# A minibinder against a bacterial dienelactone hydrolase domain

The site on this bacterial dienelactone hydrolase domain-containing protein posed a problem of mixed chemistry. Its nonpolar side chains lay among charged ones on a largely helical surface, so a binder had to cover the former without leaving the latter buried and unpaired. All structures and binding outcomes described here were computed, and none was measured.

Target sequence: MAEVLLFHHAQGLTPGVRAFADDLRATGHVVHTPDLFDGRTFRSIDEGLAYIGEIGFDDMRERGVRVADQLPSELIYAGFSFGVLPAQKLAQTRPGARGALLFYSCLPISGEWAFGPWPDGVAVQIHGMDNDPIFVGEGDIDAAREIVEKVEDGELFLYPGDQHYFADSSLPSYDADATALLTIRVLEFLDRV

Starting minibinder, 81 residues: MLSFEEFAEIYEERREEIEEAIEEGDEERAEELFEEFLDFLFDYAYSVNPELAQYQEFFRSNPLSPLLHLYDLMFRVLRSQ

The two are predicted to dock like this:
């Protein structure tokens, strides 16, 4: 049994994010799904990013980070796209972190904006489509490759396709076949970490 | 080597046998059927994508009730191969 703090993407805590969390709960894991948008969901990534921009990207990330203050120290942090920001910050900087699950996004661990090096003993599993214009085209895949090269328990899984939100069953971008394999891999990660 | 259609037919029959054993409370029979089902499933998985064989021990270690959901996920993966 693992305990997971899962952050939603820019479209909010959608039925698809809830369904993914329920799949993990069904195998005996505790999954926290905070709603950073106070019940709001958006029909597009651009509308969600505009909302985040009104609040402030740093403020929204820190809103996510503060959720952990009420939770145990030994957690796995997970994030979909935008949700990777608080998830990766917590995994890299909060004592007791067990691992990270990073979906379709990944932040570099070097450079001015990095949260620091990847800590010893924190596992990581990263998932993205091999032709996703954001994950691949904006360079997140390069950060992912660097992290898994340096982390003892690090994995990067690539799926054929060009969708960004491919694991959200409530969105048109959903790829059921890719998501089934992703889910098996996530459950295996949760079981051994 | 089985086609996916032949595999799927056997998969459905064996899944039903396990569900019946669980519903009857026959734990020893359910465990025996589960071991055979797991071997069958991963023999097929290895034949279509050897990389999937690495998940066999993870599947073995899970409780039977959540395992049937997990098996449905693997069935979808195997269908897409």
């Amino acid at each position: 049994m693992a305990e997971v703090l899962l952050f939603h993407h820019a479209q909010g805590l959608t039925p698809g994010v809830r369904a993914f969390a329920d799949d993990l709960r069904a195998t005996g894991h505790v999954v926290h799904t905070p709603d950073l948008f106070d019940g709001r969901t958006f029909r597009s990534i651009d509308e969600g990013l505009a909302y985040i921009g009104e609040i402030g990207f740093d403020d929204m990330r820190e809103r996510g980070v503060r959720v952990a203050d009420q939770l145990p120290s030994e957690l796995i942090y997970a994030g979909f796209s935008f949700g990777v920001l608080p998830a990766q910050k917590l995994a890299q900087t909060r004592p007791g972190a067990r691992g990270a699950l990073l979906f379709y996004s990944c932040l570099p661990i070097s450079g001015e904006w990095a949260f620091g090096p990847w800590p010893d003993g924190v596992a990581v599993q990263i998932h993205g489509m091999d032709n996703d214009p954001i994950f691949v085209g904006e360079g997140d895949i390069d950060a992912a490759r660097e992290i898994v090269e340096k982390v003892e328990d690090g994995e990067l899984f690539l799926y054929p396709g060009d969708q960004h939100y491919f694991a959200d069953s409530s969105l048109p971008s959903y790829d059921a076949d890719a998501t089934a394999l992703l889910t098996i891999r996530v459950l295996e990660f949760l079981d051994r970490v | 080597m089985l086609s996916f259609e032949e595999f799927a037919e056997i998969y459905e029959e064996r899944r039903e046998e396990i569900e019946e054993a669980i519903e009857e409370g026959d734990e020893e029979r359910a465990e025996e059927l589960f071991e055979e089902f797991l071997d069958f499933l991963f023999d097929y998985a290895y034949s279509v994508n050897p990389e999937l064989a690495q998940y066999q021990e993870f599947f073995r270690s899970n409780p039977l009730s959540p395992l049937l959901h997990l098996y449905d996920l693997m069935f979808r993966v195997l269908r897409s191969q």

The main target helix presented the nonpolar A176, A180, L181, I184 and L187 alongside T183, the acidic D177, E188 and D191, and the basic R185. D23 and T27 lay on another helix. The binder approached with Y55, F58 and F59 from its helix 3, and P66, L73, M74, R76, V77 and S80 from its helix 4. In each round, a script edited the baseline, the best design up to that point. All edits were in the binder.

## Helices 3 and 4 around target I184

In round 1, grafting E51I/F59I/V77T onto the starting design greatly loosened its predicted grip. Binder F59 had rested against target I184, which I59 no longer reliably reached. V77 had covered target A180 and L181, whereas the more polar T77 only grazed that patch. Position 51 stayed clear of the target. Binder R76 also lost its salt bridge to target D177, although binder H69 settled against target D23. Poorer nonpolar coverage was a likely cause, but no single edit could be blamed.

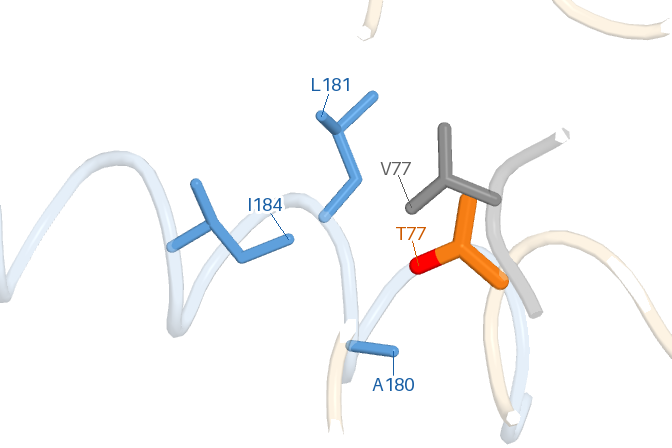
V77T beside target A180, L181 and I184, with the old side chain in gray, the new one in orange and target residues in blue. Dashes in these pictures mark polar contacts in a single prediction; the text counts only contacts that most of the models share.

In round 2, the Y55E/L73H variant was, by the model's reckoning, a far weaker binder than the baseline, and it could not be placed reliably on the target. Binder Y55 had lain across target I184, R185 and E188 and hydrogen-bonded to R185, while L73 had covered target A180, T183 and I184. Glutamate probably lacked the ring's breadth and risked repulsion from E188, and histidine brought polar atoms to a mostly nonpolar patch.

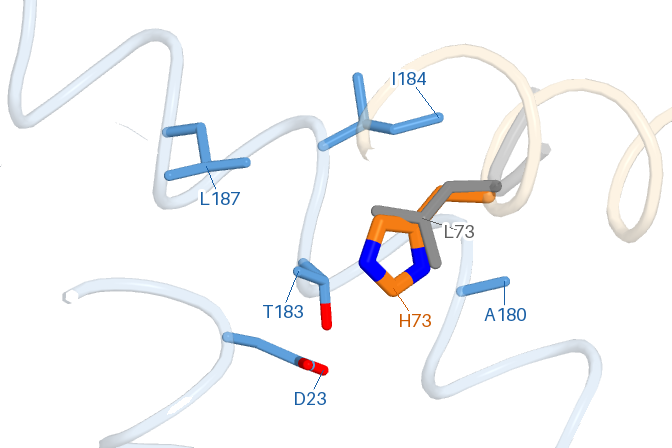
L73H with target D23, A180, T183, I184 and L187.

## The connecting loop and its neighbouring helices

In round 3, after R14K/N62K, the binder was predicted to hold the target more tightly, and this variant became the baseline. Binder N62, in the loop between helices 3 and 4, had made no lasting contact. The longer, positively charged K62 formed a salt bridge with target D191. Position 14, in helix 1, did not engage the target with either side chain. The new charge pair was the more plausible source of the gain, though the edits were not separated.

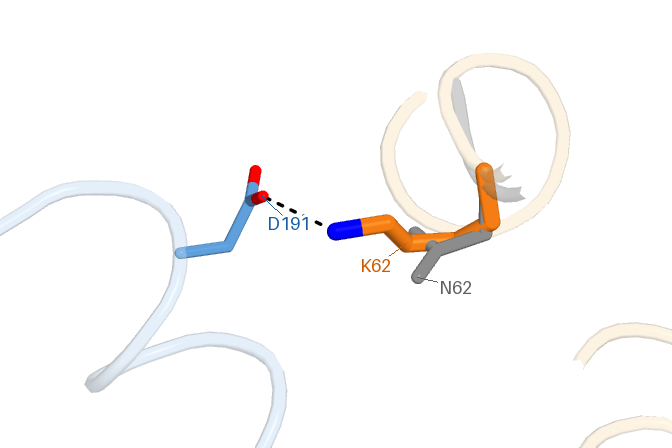
N62K beside target D191.

For round 4, with M74I/R76Y, the predicted binding verdict was much worse. Binder M74 had leaned on target I184, which the shorter, branched I74 only brushed. R76 had run along target A176, D177 and A180 and paired with the aspartate, while Y76 made only glancing contact with D177 and A180. Elsewhere, binder E51 gained a salt bridge to target R185, and L70 replaced P66 against target T27. These gains apparently did not offset the looser fit along helix 4.

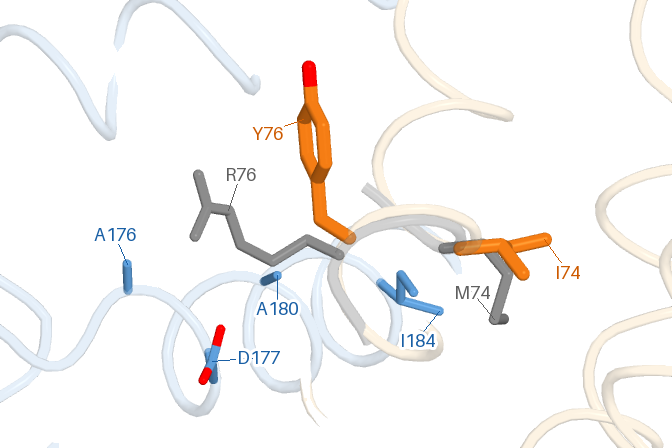
R76Y and M74I with target A176, D177, A180 and I184.

Introduced in round 5, F58H/K62Y/M74K was a large setback for predicted binding and left no dependable model of the complex. Binder F58 had spanned target L187, E188 and D191, and histidine offered a smaller, more polar ring. Tyrosine could not reproduce the charge pair between K62 and D191, and K74 put a charge where methionine had met target I184. Any of these could have contributed.

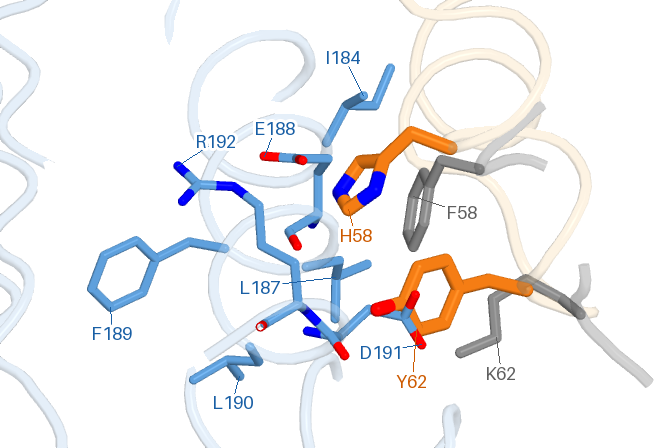
F58H and K62Y, laid onto the earlier design's pose, with target I184, L187, E188, F189, L190, D191 and R192.

## Side chains facing target A180 and L187

In round 6, grafting L73V/V77I onto the baseline sharply weakened its modelled grip. Binder V73 kept target A180 and I184 but lost the contact leucine had made with T183. The larger I77 retained target A180 and L181 and extended to I184, while binder M74 lost its hold on that residue. Both edits preserved nonpolar character, which suggested that side-chain length and branching also mattered here.

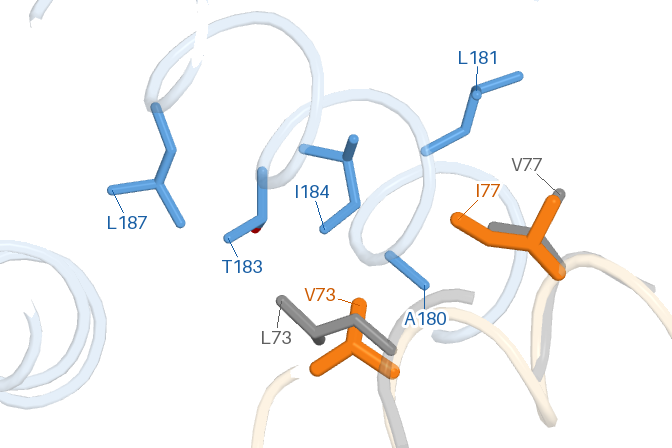
L73V and V77I with target A180, L181, T183, I184 and L187.

In round 7, the model rated L52H/Y55E/F58Y a much weaker binder and found no trustworthy placement for it. Binder L52 had only skimmed target L181. F58Y added a hydroxyl to the ring that had lain over target L187, E188 and D191, and Y55E again removed the ring beside target I184 and R185. Its recurrence from round 2 made Y55E a suspect, although it was never tested alone.

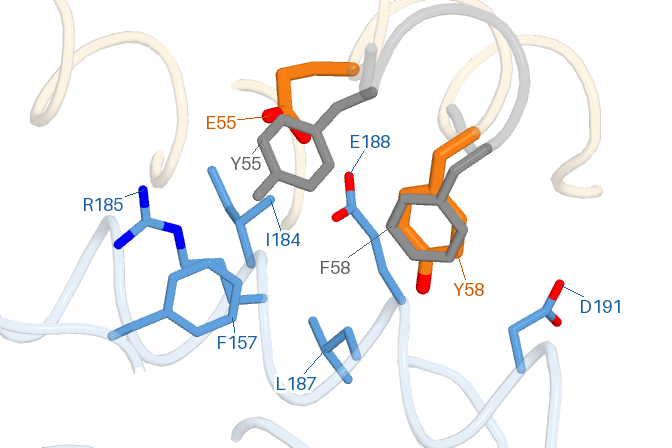
F58Y and Y55E with target F157, I184, R185, L187, E188 and D191.

## Around target D177

In round 8, after K62V/R76K, the binder was expected to hold on about as tightly as the baseline, which was retained. Binder V62 gave up the salt bridge to target D191. K76 kept only target A180, losing A176 and the salt bridge to D177, while binder L70 came to rest on target L187. Neither charge pair therefore seemed essential, perhaps because exposed charges are already well solvated or because L70 compensated. This tempered the explanation for round 3.

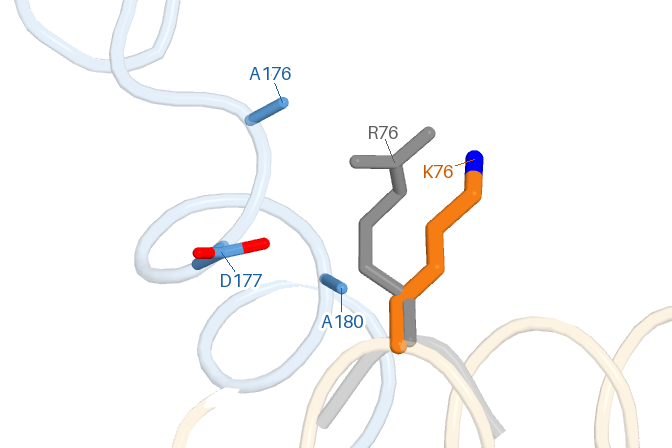
R76K with target A176, D177 and A180.

For M74P/R76Q/V77R in round 9, the computed verdict was far worse binding, with no reliable bound arrangement. Proline replaced the binder methionine that had met target I184 and probably disrupted helix 4, since it lacks a backbone hydrogen-bond donor. Q76 removed the charge facing target D177, and R77 put a bulky cation where valine had fitted against target A180 and L181.

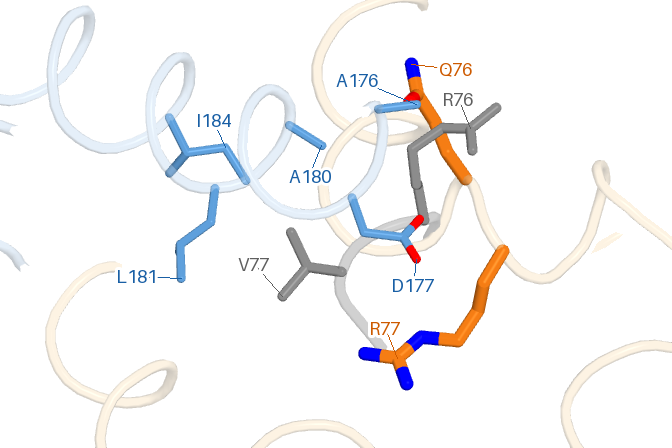
R76Q and V77R, laid onto the earlier design's pose, with target A176, D177, A180, L181 and I184.

In round 10, introducing F59I/S80N was a major setback for predicted binding. Binder N80 kept serine's contact with target D177 and added a hydrogen bond to it. As in round 1, however, I59 lost the contact phenylalanine had made with target I184. The ring's reach appeared to be worth more than the added polar bond.

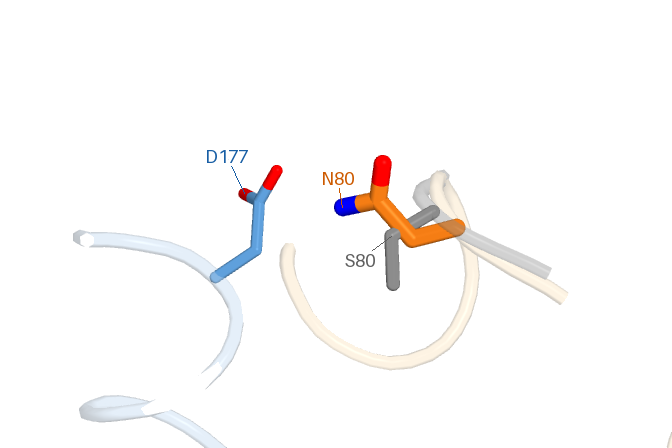
S80N beside target D177.

Grafting E51R/R76E onto the baseline in round 11 loosened its predicted grip. Binder position 51 engaged the target neither before nor after. E76 still lay along target A176 and A180, but it replaced the salt bridge to D177 with a close approach of two negative charges. Repulsion may have contributed, although an indirect effect of E51R could not be excluded.

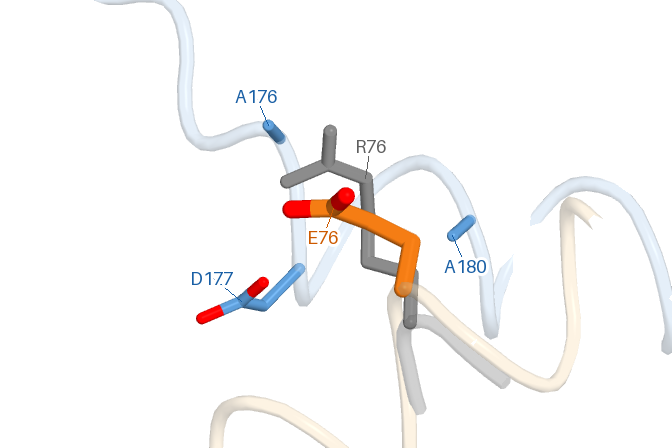
R76E with target A176, D177 and A180.

## The target T27 flank and binder helix 3

In round 12, the model judged F58L/P66G/L70V a weaker binder than the baseline. Binder L58 retained target L187 but no longer reached E188 or D191, and neighbouring F59 lost target I184. G66, lacking a side chain, only brushed target A26 and T27, where proline had sat against T27. V70 met target L187 more closely than leucine had, but the smaller side chains probably covered too little overall.

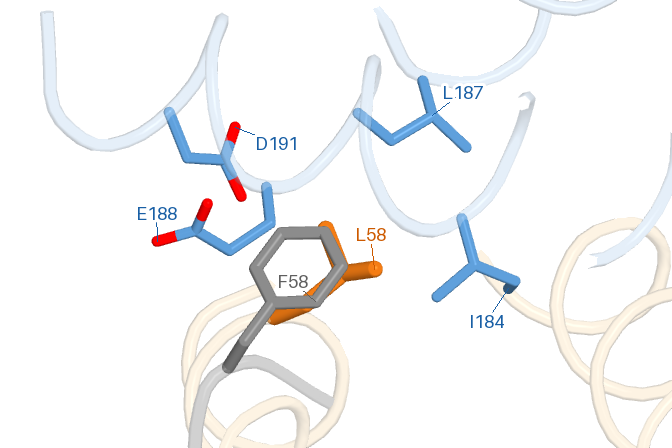
F58L with target I184, L187, E188 and D191.

After P66T/H69F/R76E in round 13, the binder was modelled as holding on more tightly, and all three edits entered the baseline. Binder T66 preserved proline's contact with target T27. H69 had only grazed target D23, whereas the larger, less polar F69 lay against both D23 and T27. E76 again met target A176 and A180 with its charge close to D177. Because R76E had also appeared in the weaker round 11 variant, the gain more likely arose on the T27 flank, with the repulsion being tolerated.

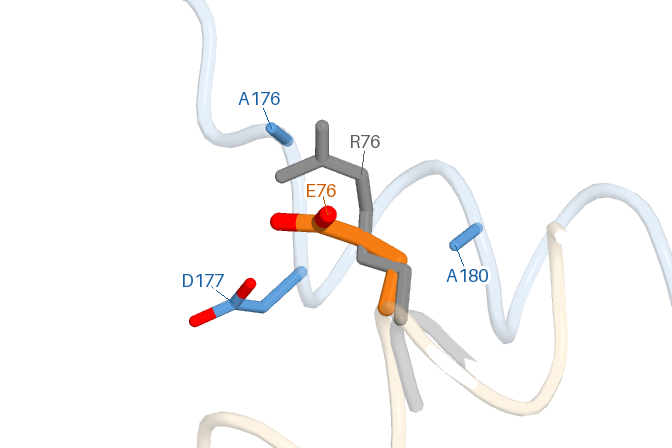
R76E beside target A176, D177 and A180.

For F59L/S80N in round 14, the verdict on predicted binding was worse than the new baseline. Binder N80 again hydrogen-bonded to target D177, but L59, like isoleucine before it, did not maintain the contact with target I184. This supported a preference for phenylalanine, although a cost from S80N remained possible.

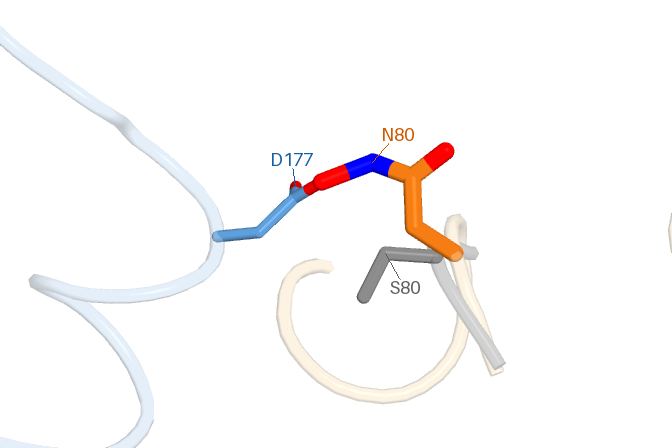
S80N with target D177.

Introduced in round 15, Y55M/F69M was a setback for computed binding. Binder M55 lay against target L181 and I184 but lost tyrosine's contact and hydrogen bond with R185. M69 reached target D23 and T27, as phenylalanine had. The visible loss was thus at position 55, though a flexible methionine may also have covered the flank less well than a ring.

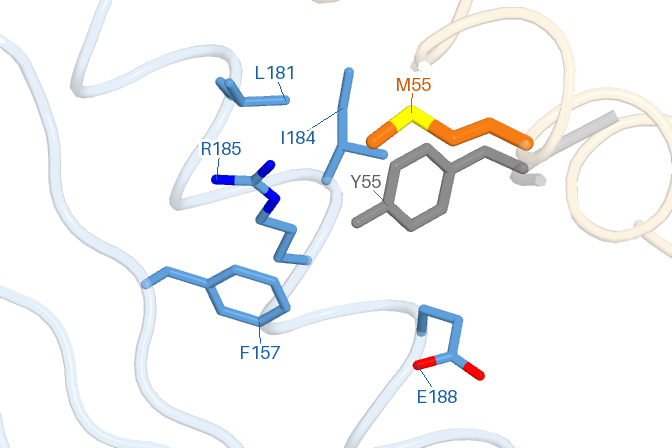
Y55M with target F157, L181, I184, R185 and E188.

## The resulting design

The best design came from round 13 and carried R14K/N62K/P66T/H69F/R76E. It was predicted to bind far better than the start, with a confidently modelled interface.

Final sequence: MLSFEEFAEIYEEKREEIEEAIEEGDEERAEELFEEFLDFLFDYAYSVNPELAQYQEFFRSKPLSTLLFLYDLMFEVLRSQ

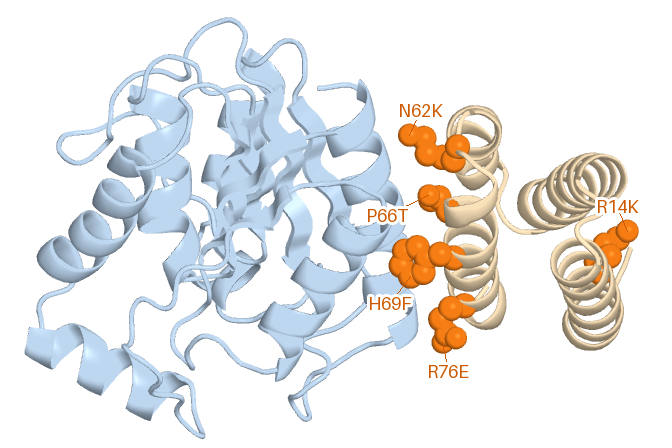
The whole final complex, with the target in pale blue, the binder in pale orange and side chains that differ from the start as orange spheres.

## What this target wants from a binder

The predictions favored close nonpolar coverage of target A180, L181, I184 and L187, though every inference rested on combined edits. On binder helix 3, this meant tyrosine at 55, which also hydrogen-bonded to target R185, and phenylalanine at 58 and 59. On helix 4, it meant leucine at 73, methionine at 74 and valine at 77. Threonine at 66 with phenylalanine at 69 suited the flank formed by target D23 and T27.

The acidic edges appeared more permissive. Binder K62 paired usefully with target D191 but was not indispensable, and position 76 accommodated arginine, lysine or glutamate in suitable company. The predictions argued against shrinking the aromatic side chains, placing polar or charged groups on the nonpolar patch, putting proline in the middle of helix 4, or giving up contact with target I184 for a peripheral hydrogen bond.